The target is human proteasome assembly chaperone 3: MEDTPLVISKQKTEVVCGVPTQVVCTAFSSHILVVVTQFGKMGTLVSLEPSSVASDVSKPVLTTKVLLGQDEPLIHVFAKNLVAFVSQEAGNRAVLLAVAVKDKSMEGLKALREVIRVCQVW

The starting binder is a nanobody: EVQLLESGGGEVQPGGSLRLSCAASGFTLGFAFMSWYRQAPGKQREWVSTIAFGVLKDYAESVKGRFTISRDNAKNTLYLQMSSLRAEDTAVYYCAKMKLVPVDDLTLRLVPDYWGQGTLVTVKP

The site combines a largely hydrophobic patch, including target F28, L33, V35, M42 and L96, with an N-terminal stretch running through P5 and V7 into a strand at S9 to Q11. The binder's CDR1 and CDR2 loops cover the patch, while CDR3 pairs with the strand through backbone hydrogen bonds. Residues are numbered sequentially along each chain, not by an antibody scheme.

Nothing here rests on measurement; every structure and outcome is predicted. Each mutant is made from the baseline, meaning the best design so far, and compared with it.

Assuming the L110→M mutant were built, would it beat the starting design at binding the target? Most likely, yes, the prediction says, and it becomes the baseline. In CDR3, leucine and the more flexible methionine both rest against target V7, so the contacts do not explain the gain.

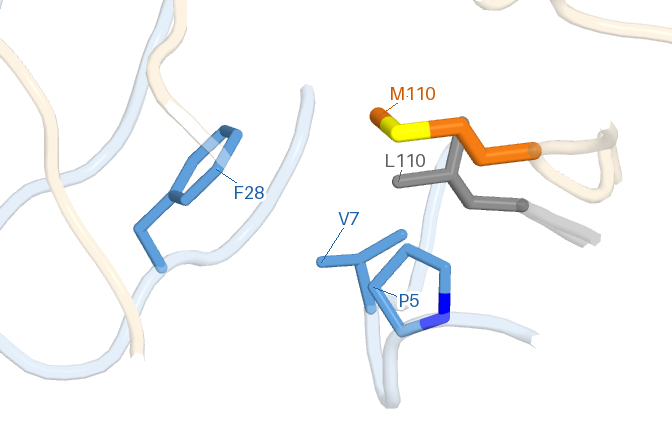
Binder L110→M near target P5, V7 and F28, with the old side chain gray, the new one orange and target residues blue. Each close-up shows one of several predicted models, with close polar atoms joined by dashes; the discussion ignores those that don't recur across predictions.

True or false: T107→N together with M110→L strengthens binding. True, predicted binding improves, and both substitutions are kept. CDR3 residue 107 only grazes target S9 and K10, before and after. The restored L110 lies against target P5 as well as V7, and binder D58 gains a hydrogen bond to the backbone of target S29. This mutant differs from the start only by T107→N, which suggests that asparagine helps, though its own contacts do not show how.

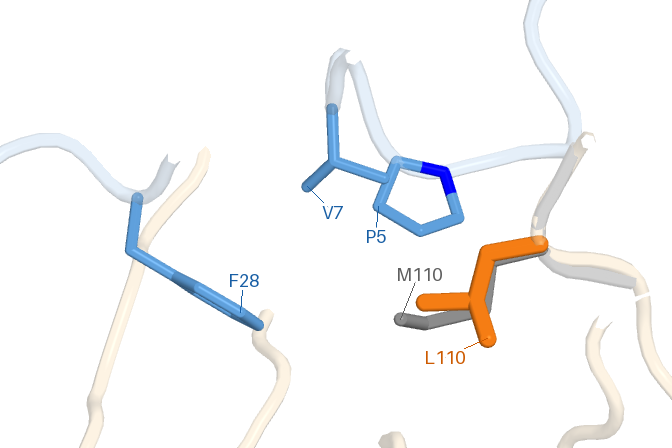
Binder M110→L near target P5, V7 and F28.

If L106→Q were adopted, would it be worth keeping? Not especially; predicted binding barely changes, and L106 stays. Glutamine preserves this CDR3 position's packing against target K10 and its backbone pairing with Q11. It adds a hydrogen bond to the backbone of target V118, which may only repay the cost of taking an amide out of water.

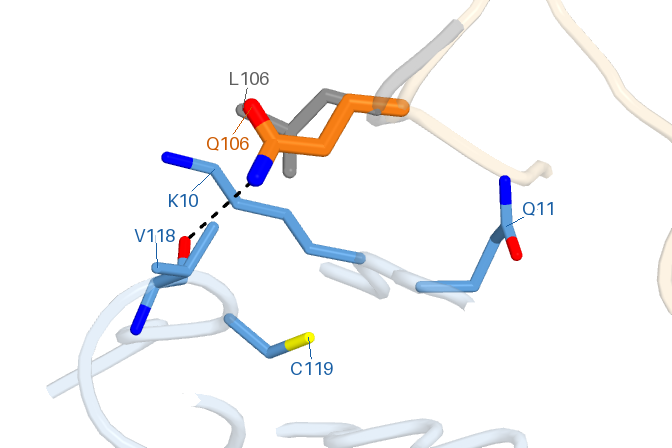
Binder L106→Q near target K10, Q11, V118 and C119.

Would a mutant carrying A52→L and F53→L outdo the baseline? Probably not; it is predicted to fall short. In CDR2, A52 sits against target F28, whereas L52 only brushes F28 and L33. Binder F53 spans target L33, V35, M42, L45 and A98, while L53 reaches L45 and L96. The binder also shifts its position, and its F31 leaves target M42. The fit over the patch seems disturbed, but either substitution could be responsible.

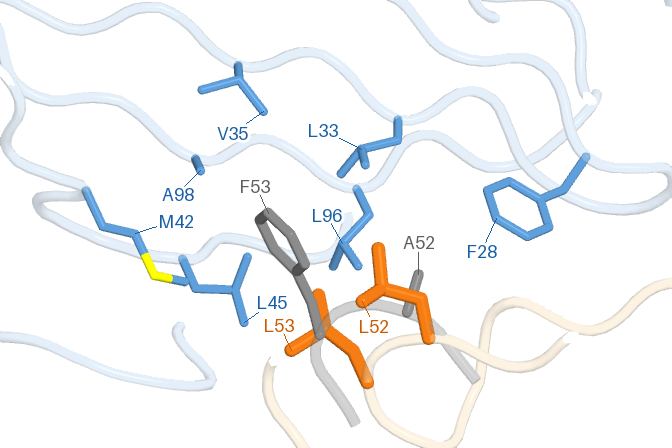
Binder A52→L and F53→L near target F28, L33, V35, M42, L45, L96 and A98.

True or false: F31→G tightens binding. False; modelled binding gets weaker, so F31 stays. Its ring, in CDR1, lies against target M42 and L68, and glycine makes no lasting contact. Binder A52 also loses target F28, and binder F53 loses target V35 and M42, suggesting that the ring helps seat CDR2.

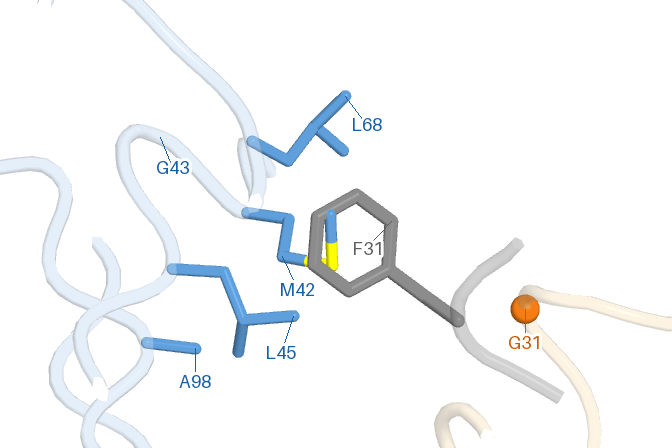
Binder F31→G near target M42, G43, L45, L68 and A98.

Would L106→I be worth adopting for binding purposes? Not especially; computed binding is about the same, and the baseline stands. Isoleucine, like leucine, leans on target K10 and keeps the backbone hydrogen bond with target Q11. This position appears to tolerate a change in branching.

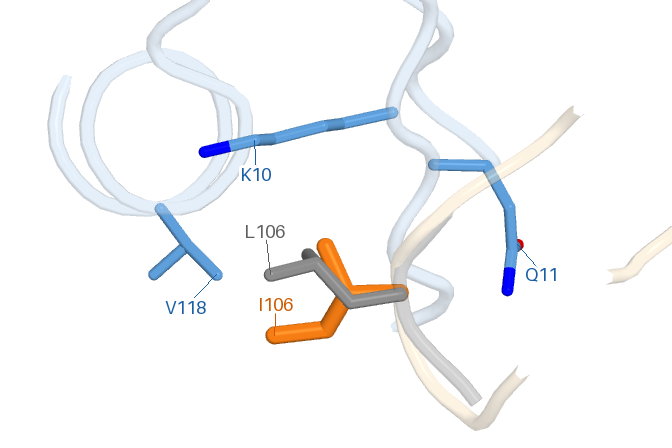
Binder L106→I near target K10, Q11 and V118.

Assuming the G30→S mutant were built, would it bind better than the baseline? Most likely, yes; it is predicted to improve, and S30 is carried forward. Glycine at this CDR1 position has no stable contact, while serine lightly touches target L68. So faint a contact explains little. Serine allows fewer backbone conformations and may steady the loop beside binder F31.

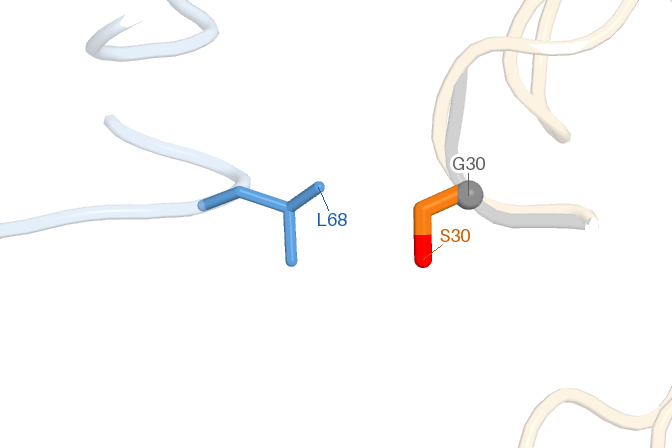
Binder G30→S near target L68.

True or false: with S30 in place, F31→G strengthens binding. False; predicted binding becomes far weaker. The contacts with target M42 and L68 vanish again, and binder F33, A52 and F53 lose their hold on target L33, F28 and V35, respectively. The neighbouring serine evidently cannot make up for the ring.

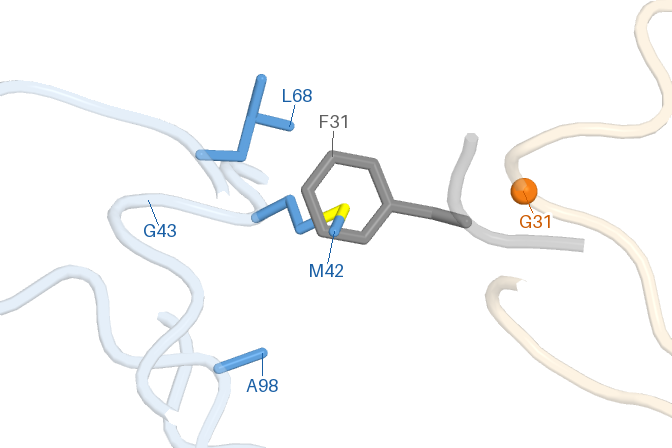
Binder F31→G near target M42, G43, L68 and A98.

If F31→Q and L110→S were adopted together, would they be worth keeping? No, predicted binding declines sharply. Binder Q31 finds no steady partner in place of target M42 and L68, and S110 trades packing against target P5 and V7 for glancing contact with D3 and V7. The binder shifts, and its framework W47 moves from target P5 to L6. Losing hydrophobic side chains in both parts of the site is a plausible cause, though their shares cannot be separated.

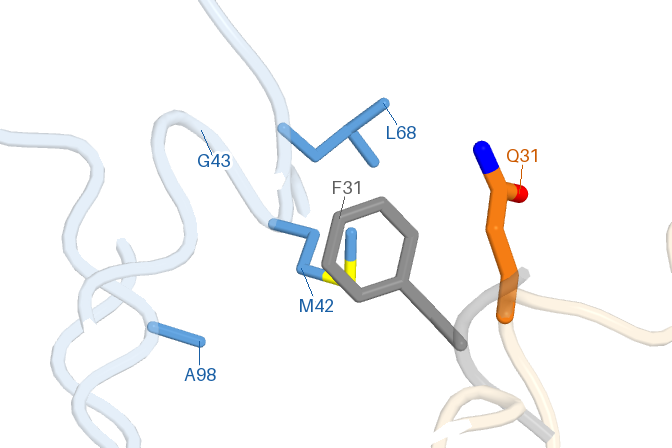
Binder F31→Q near target M42, G43, L68 and A98.

Would a mutant combining F31→G with V55→I beat the baseline? Probably not; it is expected to bind more weakly. Binder G31 only skims target M42, and in CDR2, I55 keeps valine's contact with target L96 but loses L67. The decline is smaller than with F31→G alone on this baseline, so isoleucine may soften the loss, but its effect alongside F31 is unknown.

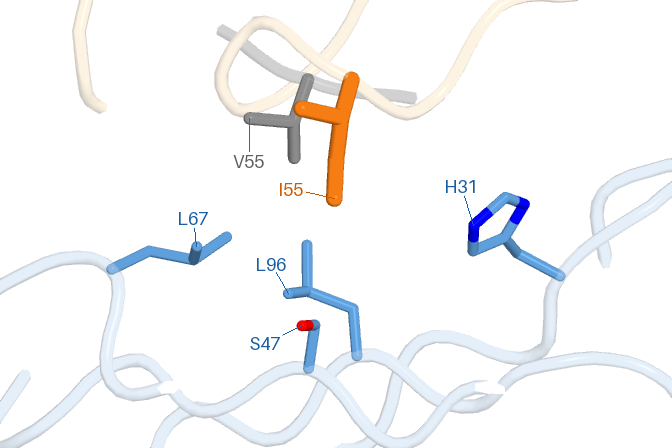
Binder V55→I near target H31, S47, L67 and L96.

True or false: L56→H with L106→D improves binding. False; computed binding weakens. In CDR2, histidine keeps contact with target F28 and H31 and forms hydrogen bonds to target S30 and H31, but gives up leucine's packing against L33 and L96. Binder D106 retains the backbone bond with target Q11 yet no longer rests on K10, despite their opposite charges. The new polar contacts apparently fail to replace the lost packing, though neither substitution is isolated.

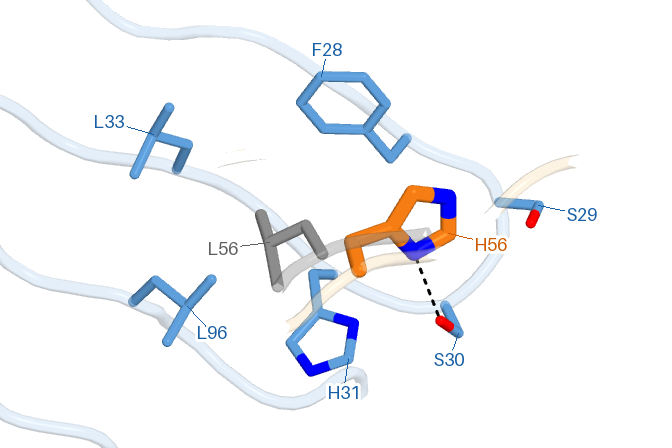
Binder L56→H near target F28, S30, H31, L33 and L96.

If L106→G were adopted, would it earn its place? No, modelled binding falls steeply. The backbone bond with target Q11 survives, but the packing against K10 goes, as does binder D105's hydrogen bond to target Q11. Since glutamine and isoleucine both serve here, the position probably needs enough side chain to cover target K10, and glycine may also loosen the loop.

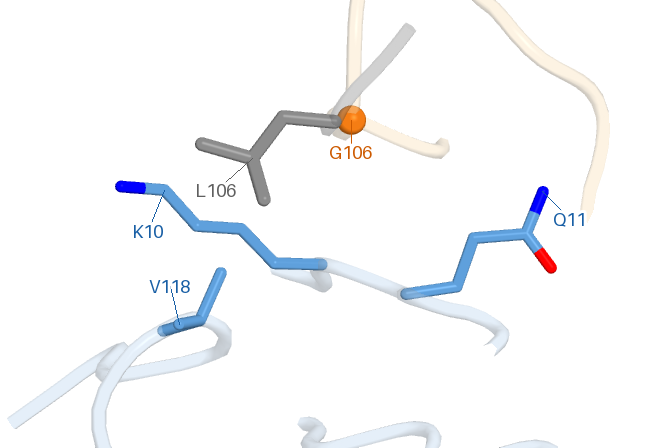
Binder L106→G near target K10, Q11 and V118.

Assuming the F53→V mutant were built, would it surpass the baseline? Probably not; it is predicted to fall far short. Valine touches target L33 and L96 but loses the ring's contacts with V35, M42, L45 and A98. Binder F33 and V55 lose contacts too. Hydrophobic character alone seems insufficient where a broad ring bridges so much of the patch.

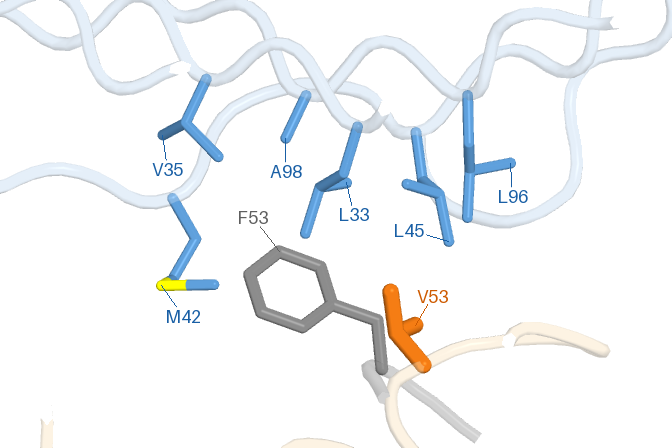
Binder F53→V near target L33, V35, M42, L45, L96 and A98.

True or false: A52→L on its own strengthens binding. False; predicted binding is much weaker. Leucine loses alanine's contact with target F28 and scarcely reaches L33. Binder F33 and F53 both come away from target L33, and F53 from V35 as well. The likely reason is crowding, with the larger side chain holding its aromatic neighbours off the patch.

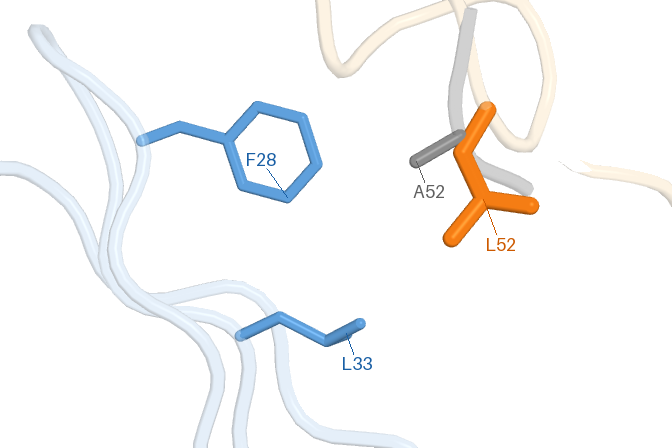
Binder A52→L near target F28 and L33.

Would L110→Q be worth keeping for binding purposes? No, computed binding drops greatly. Glutamine still meets target V7 but loses P5, and binder F53 loses target M42. Methionine also lacks the P5 contact and fares well on the starting design, so glutamine's polarity beside a nonpolar surface is the more plausible problem.

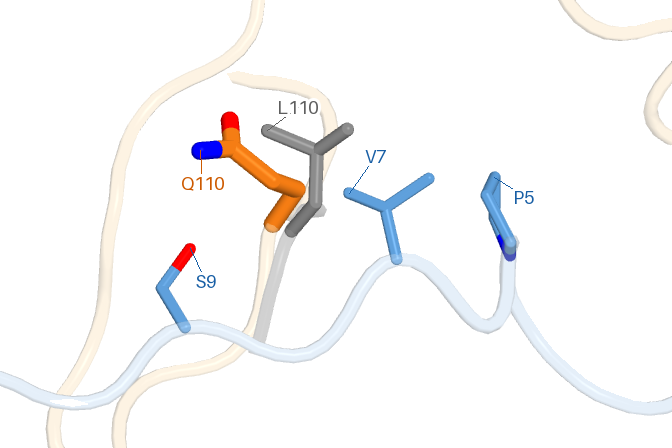
Binder L110→Q near target P5, V7 and S9.

Assuming the F31→L mutant were built, would it beat the baseline? Probably not; its predicted binding is weaker. Leucine only grazes target L68 and loses M42, while binder F53 parts from target V35. Even a hydrophobic replacement seems unable to match the reach and flat face of phenylalanine.

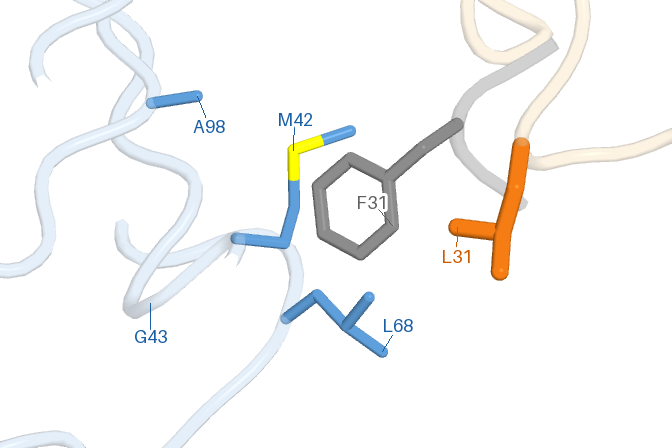
Binder F31→L near target M42, G43, L68 and A98.

The best design overall carries G30→S and T107→N, with position 110 back at leucine. It is predicted to bind far better than the start, and its interface is modelled with confidence.

Its sequence is: EVQLLESGGGEVQPGGSLRLSCAASGFTLSFAFMSWYRQAPGKQREWVSTIAFGVLKDYAESVKGRFTISRDNAKNTLYLQMSSLRAEDTAVYYCAKMKLVPVDDLNLRLVPDYWGQGTLVTVKP

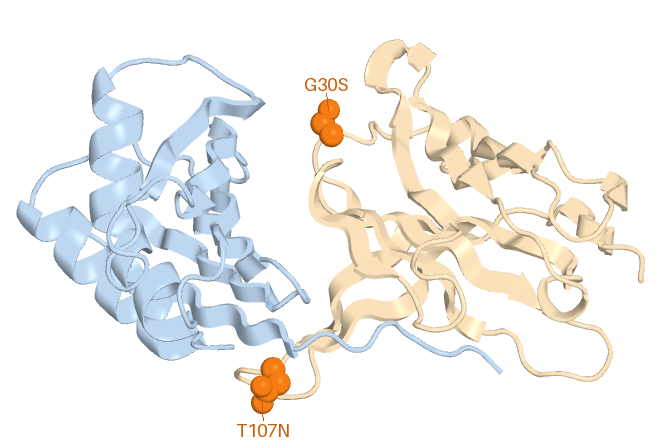
The whole final complex, with the target pale blue, the binder pale orange and the side chains that differ from the start as orange spheres.

The predictions favor a binder that covers the hydrophobic patch with closely fitted side chains. That means phenylalanine at 31 against target M42 and L68, phenylalanine at 53 across target L33, V35, M42, L45 and A98, and a small alanine at 52 beside target F28. Binder F33, V55 and L56 complete this nonpolar cover, and serine is preferred to glycine at 30.

Along the target's N-terminal stretch, the favored design pairs the backbones of binder 106 and 108 with target Q11 and S9 and has asparagine at 107. Position 106 accepts leucine, isoleucine or glutamine, all of which lie against target K10, while 110 does best with a hydrophobic side chain on target V7. The changes to avoid are smaller replacements for the rings at 31 and 53, added bulk at 52, glycine at 106 and polar residues at 110, along with trading hydrophobic packing for new hydrogen bonds.